# Side-chain swaps in a minibinder against nematode profilin

The target was a nematode profilin: MSWNDIISNNLVGSGNVSKAAILGFDGSVWAKSDNFNVSVEEAVAAGKCFTQLDALLGTGLRLEGQKYLVLNADEDRIIGKQGASGFFIYKTSKAVIISIYEQGLQPEMCSKTTGALADYFKSIGY

The starting minibinder was: PPIDDFQPKFLRAMRKALRNGRGISNIEAVLIAELLKSGDVSEEDRKTLEKLLRQYEKEQAARRAQ

Structure prediction before any mutation:
Amino acid sequence: MSWNDIISNNLVGSGNVSKAAILGFDGSVWAKSDNFNVSVEEAVAAGKCFTQLDALLGTGLRLEGQKYLVLNADEDRIIGKQGASGFFIYKTSKAVIISIYEQGLQPEMCSKTTGALADYFKSIGY
Amino acid sequence: PPIDDFQPKFLRAMRKALRNGRGISNIEAVLIAELLKSGDVSEEDRKTLEKLLRQYEKEQAARRAQ
Repeated sequence: MSWNDIISNNLVGSGNVSKAAILGFDGSVWAKSDNFNVSVEEAVAAGKCFTQLDALLGTGLRLEGQKYLVLNADEDRIIGKQGASGFFIYKTSKAVIISIYEQGLQPEMCSKTTGALADYFKSIGY
Repeated sequence: PPIDDFQPKFLRAMRKALRNGRGISNIEAVLIAELLKSGDVSEEDRKTLEKLLRQYEKEQAARRAQ
């Protein structure tokens, strides 16, 4: 089993998520979907985003060269939006799980799918 | 951490689920199917995972019939 398989089958393969990644807190990419063109700098910022919650609401977050406005941020989850697209970032015990939805997908389902995986990771020590 | 640390923790959770008679979630069923495909498990763990997956698939088929 690989981190790539987990992303492909549990996130993108759900039909609720367009793109996804799992990052360590230092921004190291454990895996990402092939279509998710996150840069090294963006991965570092995303991996560390839970240590910068107040700043995120003002600065937003860049993913794939696009600036997303942060709509909500708490200890467990960060929500961003850019046009018809948006992101969810869920924190686990060891990682962050990023999901992107695009036009045609439901933000609520993207959030539930990502959050369920994050909760499962936490339940087994991840 | 690498995936090789995740797999032992997942297998422990699956052995506990079978022992306690707990049903598995869709997330767990997908992870089981991935792990069975890889073939990198002990014979004992393979039997555990196959039993849990069979129970899950039977339950899902029954729910779809309702």

All structures and binding effects described here were predicted by computation, not measured.

## Round 1: F6Q and F10I

The binder's first helix received F6Q and F10I. F6 had packed against the target's M1, W3, I6, F121, I124 and Y126, with a backbone hydrogen bond to Y126, while F10 lay against M1 and Y120.

The pair was predicted to be strongly deleterious. The binder changed pose: Q6 sat against the target's K94, G125 and Y126, hydrogen-bonding to the G125 backbone, and I10 only grazed Y126. Polar glutamine probably suited the hydrophobic pocket poorly, though either swap could have caused the shift.

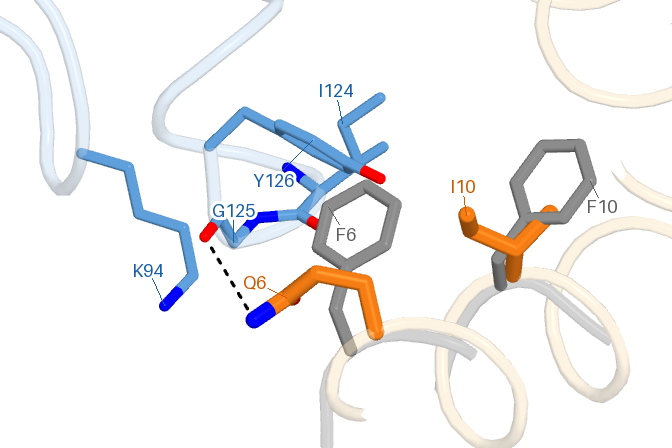
F6Q and F10I near target K94, I124, G125 and Y126, with the old binder overlaid on the new pose (old side chains gray, new orange, target blue). Only one of the repeated predictions is pictured each time, with dashes for its possible hydrogen bonds; the discussion ignores those that don't recur across predictions.

## Round 2: F6I and E28R

F6I replaced the pocket-filling ring, and E28R replaced a second-helix glutamate that packed against and hydrogen-bonded to the target's Y120.

The modelled interaction became much weaker, and no reliable pose emerged. Isoleucine may have underfilled the pocket, and arginine cannot accept a hydrogen bond from a tyrosine hydroxyl as glutamate can.

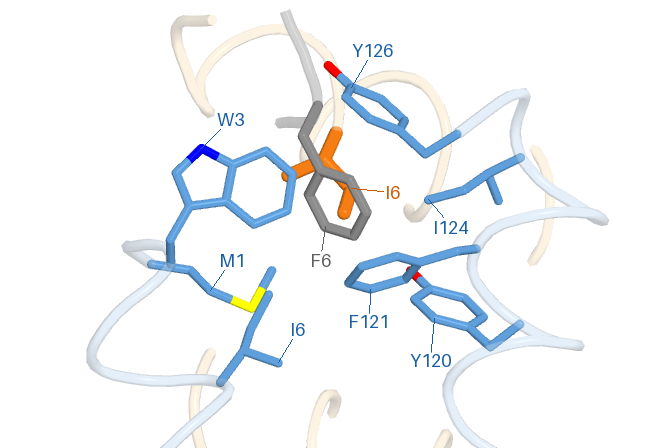
F6I with target M1, W3, I6, Y120, F121, I124 and Y126.

## Round 3: F10E and E28N

F10E and E28N changed two binder residues that touched the target's Y120, with F10 also reaching M1.

Together they were predicted to diminish binding sharply, and the binder's placement was uncertain. A charge on a hydrophobic contact and a shorter hydrogen-bonding partner were both plausible causes.

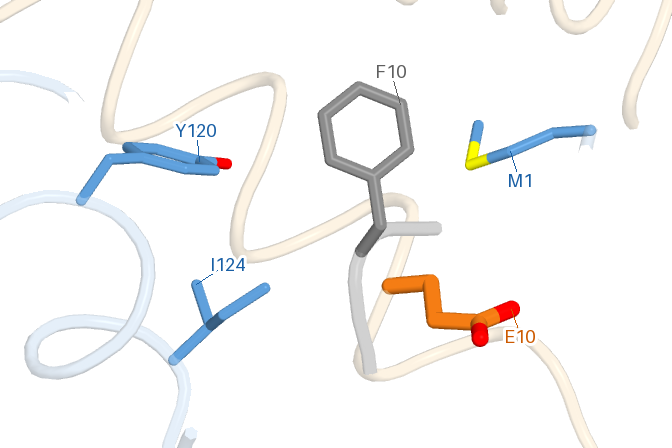
F10E overlaid on the earlier pose, with target M1, Y120 and I124.

## Round 4: F6L and E28L

F6L and E28L put leucines where the binder had filled the pocket beside the target's W3 and hydrogen-bonded to its Y120.

The predicted effect was severely deleterious, with no dependable pose. Leucine lacks both phenylalanine's flat ring and glutamate's polar tip, so hydrophobicity alone apparently could not replace both.

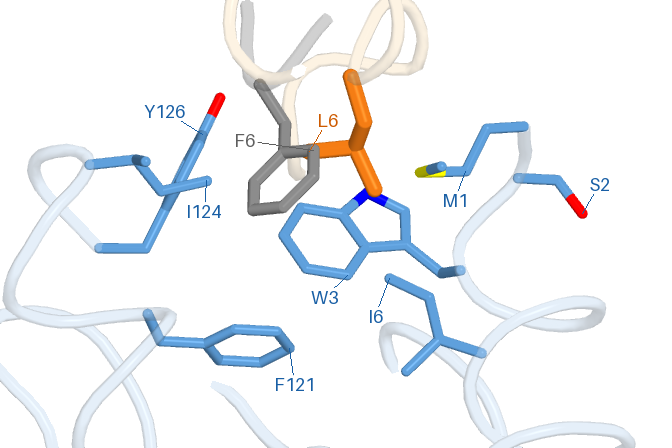
F6L with target M1, S2, W3, I6, F121, I124 and Y126.

## Round 5: K9A

K9A shortened a first-helix lysine that rested on the target's Y126, close to the similarly charged K94.

This swap was predicted to be neutral and was not kept. A9 just brushed the target's I124. Binder D5 lost its hydrogen bond to Y126, while binder E34 gained one to N10. Relief from charge repulsion may have offset the lost packing.

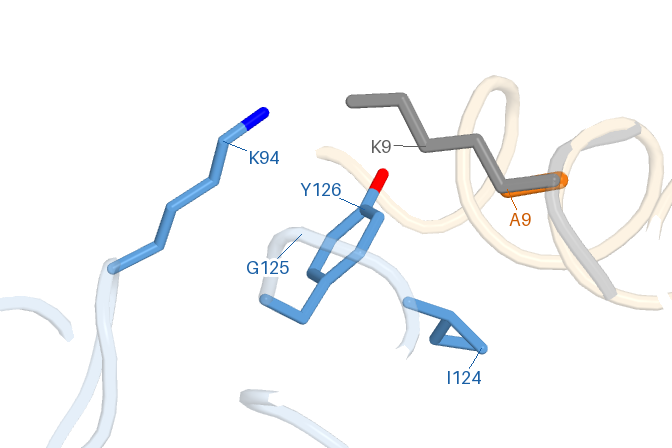
K9A with target K94, I124, G125 and Y126.

## Round 6: I3G and M14K

I3G and M14K both fell in the binder's first helix, where I3 packed against the target's S2 and W3, and M14 grazed Y120.

The modelled interaction got weaker. G3 made only glancing contact with W3 and Y126, and K14 still grazed Y120. Binder P2 gained contacts with W3 and W30, but binder E28 lost its hydrogen bond to Y120. Glycine may have cost both packing and helix stability, though its effect was not isolated.

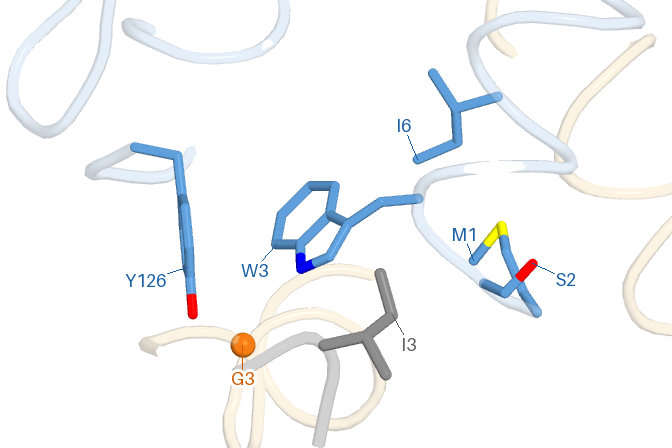
I3G with target M1, S2, W3, I6 and Y126.

## Round 7: A13Y and L31S

A13Y enlarged a first-helix residue that skimmed the target's Y120 and I124. L31S replaced a second-helix leucine seated against M1, I6 and Y120.

Binding was predicted to diminish greatly. Y13 packed against the target's S123 and I124, and S31 hydrogen-bonded to Y120. However, binder E28 lost its own bond to Y120, and binder V30 and E34 shed packing. The new contacts probably could not repay the leucine's hydrophobic burial, although tyrosine's bulk may also have hurt.

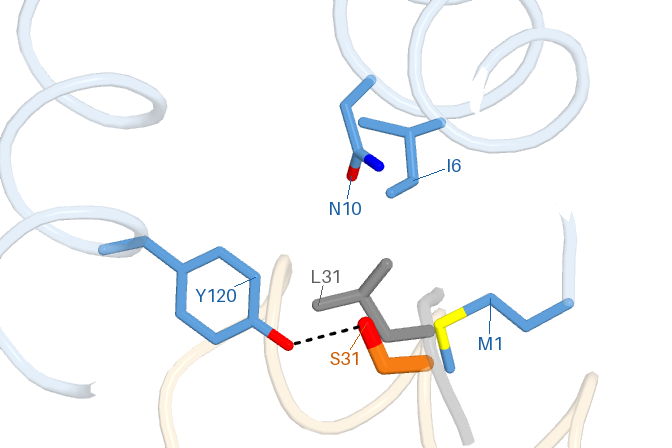
L31S with target M1, I6, N10 and Y120.

## Round 8: I3V and E28D

I3V and E28D each removed one carbon, from the binder's contacts with the target's S2 and W3 and with Y120, respectively.

The combination was predicted to be deleterious. V3 merely grazed Y126, while D28 kept both the packing and the hydrogen bond with Y120. Binder V30 lost contact with target N10, and binder L31 with target I6, suggesting that shorter side chains altered how the helices sat.

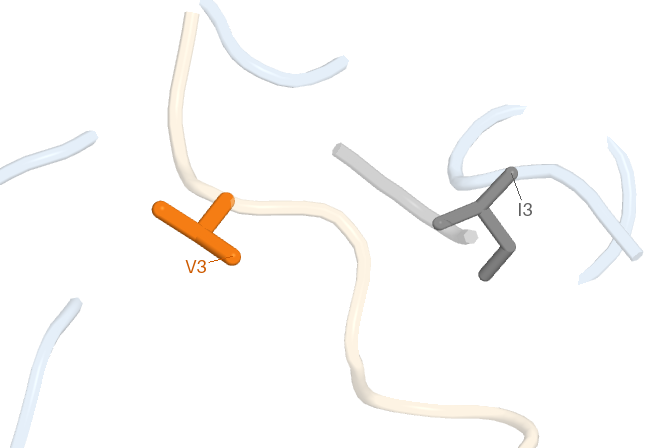
I3V with the old binder overlaid on the new pose and no target residue near enough to draw.

## Round 9: K9R and E34Q

K9R changed the binder lysine lying on the target's Y126 near K94. E34Q changed a second-helix glutamate that packed against target D5 and hydrogen-bonded to N9.

The pair was predicted to boost binding and became the baseline. R9 remained near K94 and on Y126, but added packing against I124 and a hydrogen bond to its backbone. Q34 packed against target D5 and N9 and hydrogen-bonded to N10. Arginine's reach and the removal of a negative charge beside an aspartate could both have helped.

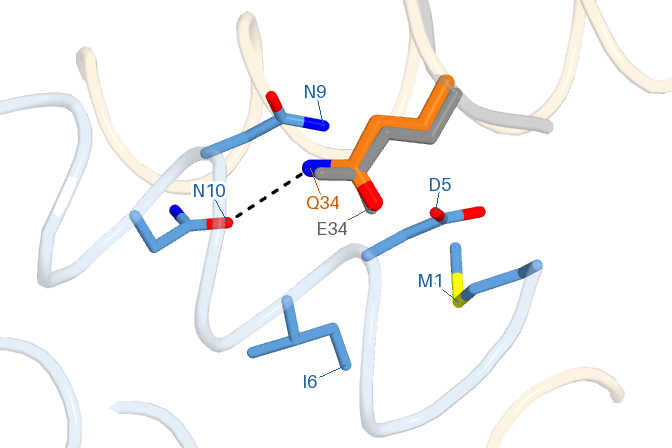
E34Q with target M1, D5, I6, N9 and N10.

## Round 10: M14F

M14F placed a ring where the binder's methionine had only skimmed the target's Y120.

The modelled interaction grew far weaker. F14 made no lasting target contact, binder F10 lost M1, and binder E28 lost its hydrogen bond to Y120. The rigid ring probably disturbed the arrangement of these neighbours.

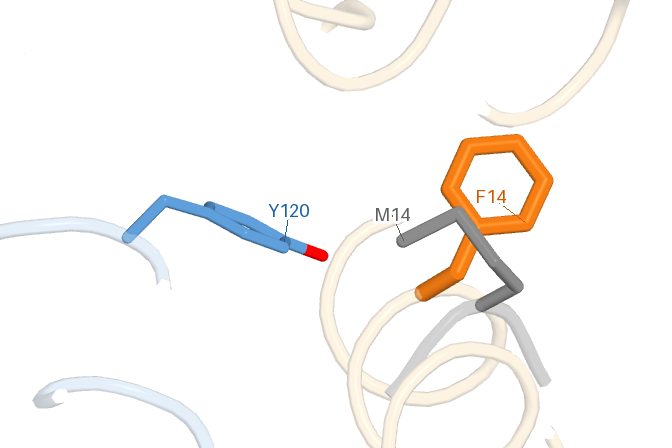
M14F with target Y120.

## Round 11: I3K and Q7D

I3K and Q7D added charges to the binder's first helix. In the baseline, I3 packed against the target's M1, S2 and W3, and Q7 grazed M1.

These swaps were predicted to be highly deleterious. The binder adopted another pose, with K3 making no stable contact and D7 against the target's G125. Losing the hydrophobic isoleucine may have freed this end of the helix, but the aspartate could have contributed.

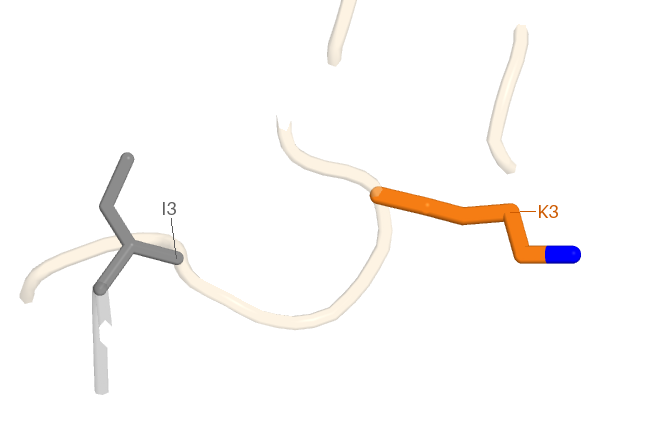
I3K with the old binder overlaid on the new pose and no target residue within drawing range.

## Round 12: F6W and R9W

F6W enlarged the binder's ring in the hydrophobic pocket, and R9W replaced the arginine lying along the target's I124 and Y126.

The pair was predicted to diminish binding substantially. W6 retained the target's W3, I6, F121 and Y126 but lost M1, I124 and the backbone bond to Y126. W9 spread over K94, I124, G125 and Y126 without arginine's hydrogen bond. Binder I3, F10 and V30 also lost contacts, so the bulky rings may have displaced the binder.

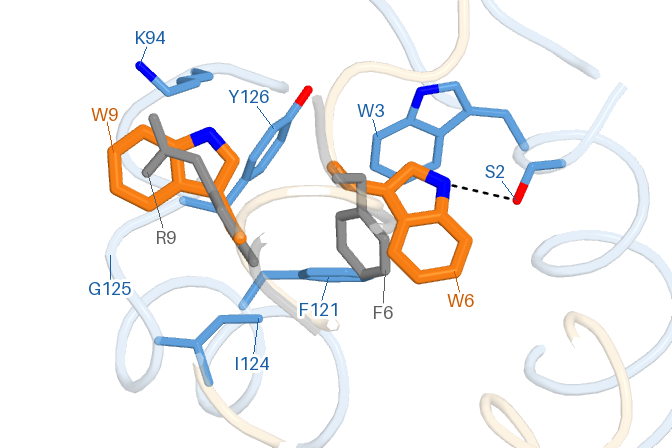
F6W and R9W with target S2, W3, K94, F121, I124, G125 and Y126.

## Round 13: F10Q and E28K

F10Q replaced the binder's ring against the target's M1 and Y120, and E28K reversed the charge of Y120's hydrogen-bonding partner.

The modelled interaction was much weaker, with no trustworthy pose. As in round 3, losing an aromatic contact and the glutamate together probably left Y120 poorly held.

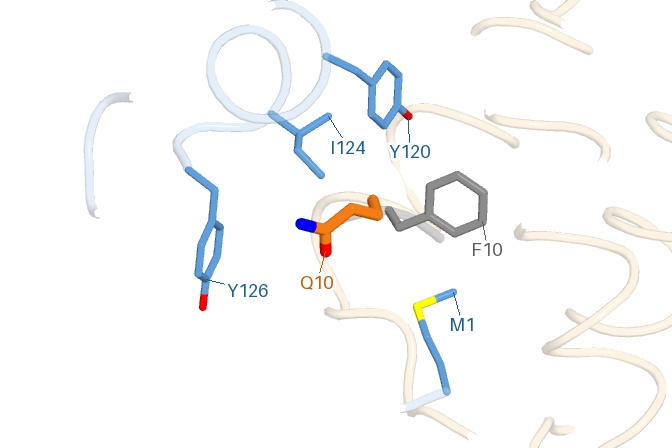
F10Q overlaid on the earlier pose, with target M1, Y120, I124 and Y126.

## Round 14: P1S

P1S changed the binder's first residue, which packed against the target's W30 and made a backbone hydrogen bond to W3.

The predicted effect was neutral, and the baseline stayed. S1 made no persistent contact, but binder P2 now packed against W3, perhaps compensating.

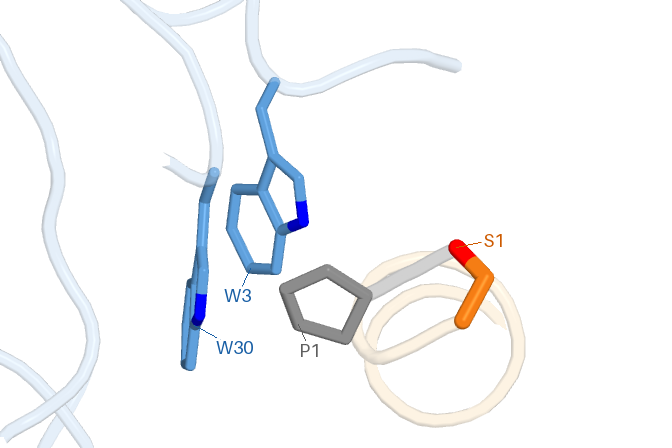
P1S with target W3 and W30.

## Round 15: P2G

P2G replaced a proline in the binder's opening loop that only brushed the target's W3.

The swap was predicted to be beneficial and joined the baseline. G2 formed a backbone hydrogen bond to the target's Y126, and binder Q34 gained packing against I6. Glycine has a backbone NH and a flexibility that proline lacks, either of which may have allowed the bond.

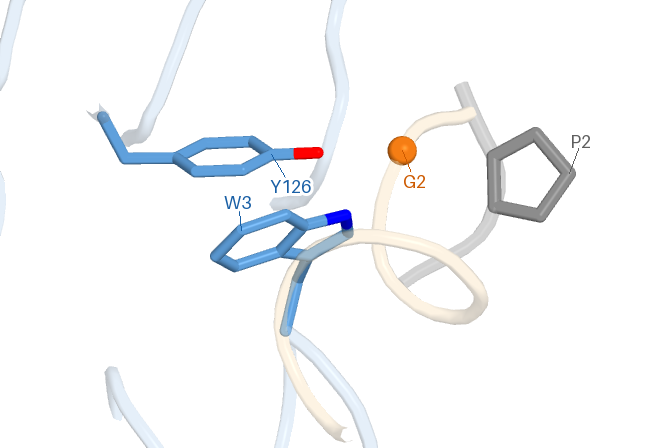
P2G with target W3 and Y126, the old binder overlaid on the new pose.

## Round 16: E28D

E28D, this time alone, shortened the binder's glutamate that packed against and hydrogen-bonded to the target's Y120.

It was predicted to diminish binding. D28 preserved both interactions, and binder Q34 lost its contact with target I6. These contacts explained little, though holding Y120 with a shorter side chain may have shifted the helix.

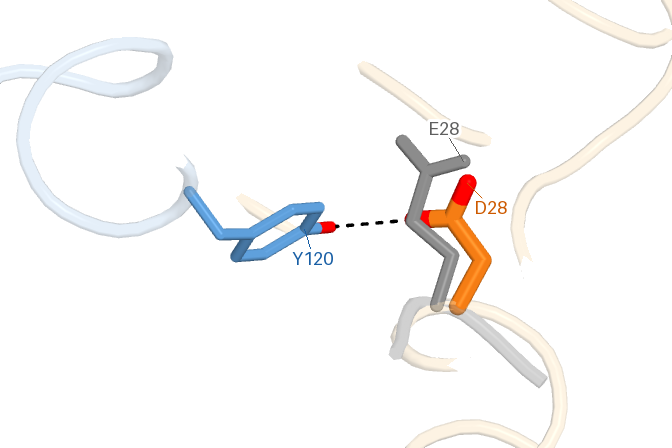
E28D with target Y120.

## Round 17: I3S and F6V

I3S and F6V shrank the binder's side chains against the target's M1, S2 and W3 and in the adjoining pocket.

The modelled interaction weakened greatly. S3 only grazed W30, while V6 kept most of phenylalanine's partners but lost I124. Binder D5 and Q7 gained hydrogen bonds involving backbone atoms, but P1, G2 and D5 lost their earlier bonds. Smaller side chains probably filled the site less well, even where they touched the same residues.

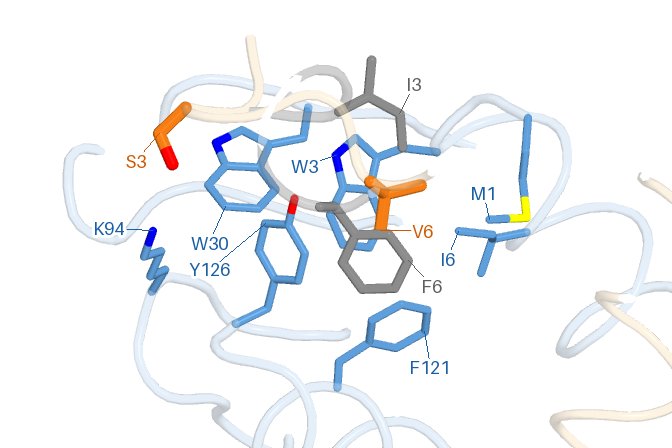
F6V and I3S with target M1, W3, I6, W30, K94, F121 and Y126.

## Round 18: A13H and L35F

A13H enlarged the binder alanine skimming the target's Y120 and I124, and L35F enlarged a second-helix leucine resting on M1.

The pair was predicted to be deleterious. H13 packed against I124 and F35 against M1, which binder Q7 and Q34 also engaged. Meanwhile, binder R9 stopped packing against I124, F10 against M1, and Q34 against I6. The added bulk appeared to displace existing contacts.

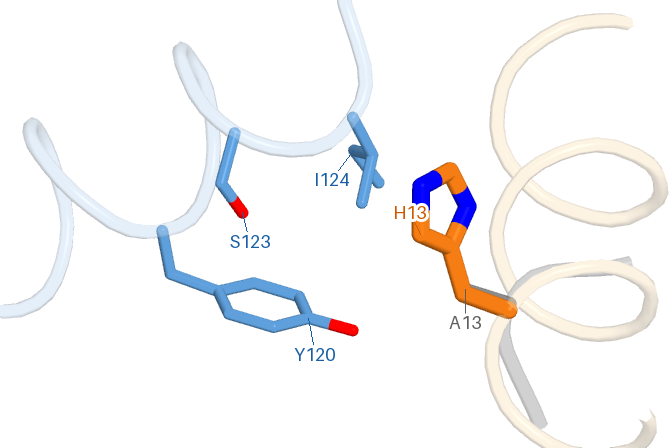
A13H with target Y120, S123 and I124.

## Round 19: P1K and V30F

P1K replaced the binder proline touching the target's W3 and W30. V30F replaced a second-helix valine packed against N9 and N10.

Binding was predicted to diminish steeply. K1 kept only the backbone bond to W3, and F30 packed only against N10. Binder F6, R9 and F10 lost packing against I6, I124 and M1, respectively. Since P1S had been tolerated, the bulky F30 was the likelier cause, though it was never tried alone.

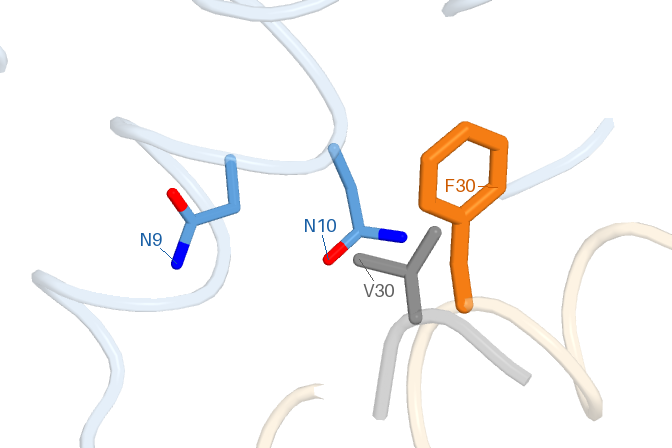
V30F with target N9 and N10.

## The final design

The best design carried P2G, K9R and E34Q. Its modelled interaction was far stronger than the starting design's, and its interface was predicted with confidence.

Final sequence: PGIDDFQPRFLRAMRKALRNGRGISNIEAVLIAQLLKSGDVSEEDRKTLEKLLRQYEKEQAARRAQ

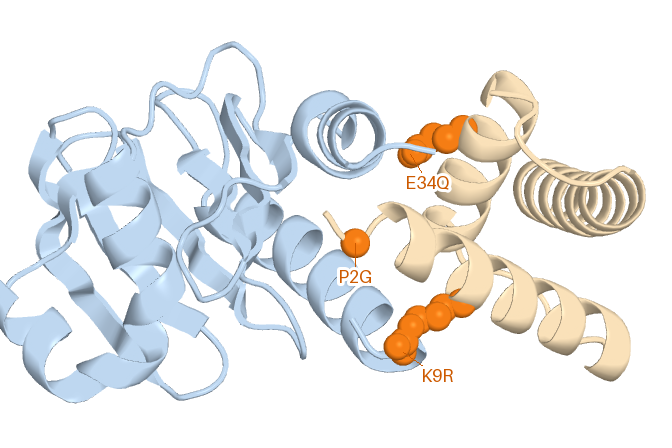
The final complex, with the target pale blue, the binder pale orange and the changed side chains as orange spheres.

## What the target wants

The predictions favored a closely fitted hydrophobic core: binder F6 among the target's M1, W3, I6, F121, I124 and Y126, supported by binder I3, F10 and L31. Every replacement at these positions accompanied weaker predicted binding, although always alongside another swap. The target's Y120 was held by binder F10, I27, L31 and E28, where glutamate was preferred even to aspartate.

Around that core, the predictions favored glycine at binder position 2, bonding to the target's Y126, and the pairing of arginine at 9, reaching the I124 backbone, with neutral glutamine at 34, beside target D5. Position 1 tolerated serine, and position 9 alanine.

They argued against shrinking the core side chains or making them polar, and against adding rings at binder positions 13, 14, 30 and 35, although only M14F was tried alone. Larger residues repeatedly cost contacts elsewhere, especially binder F10's packing against the target's M1.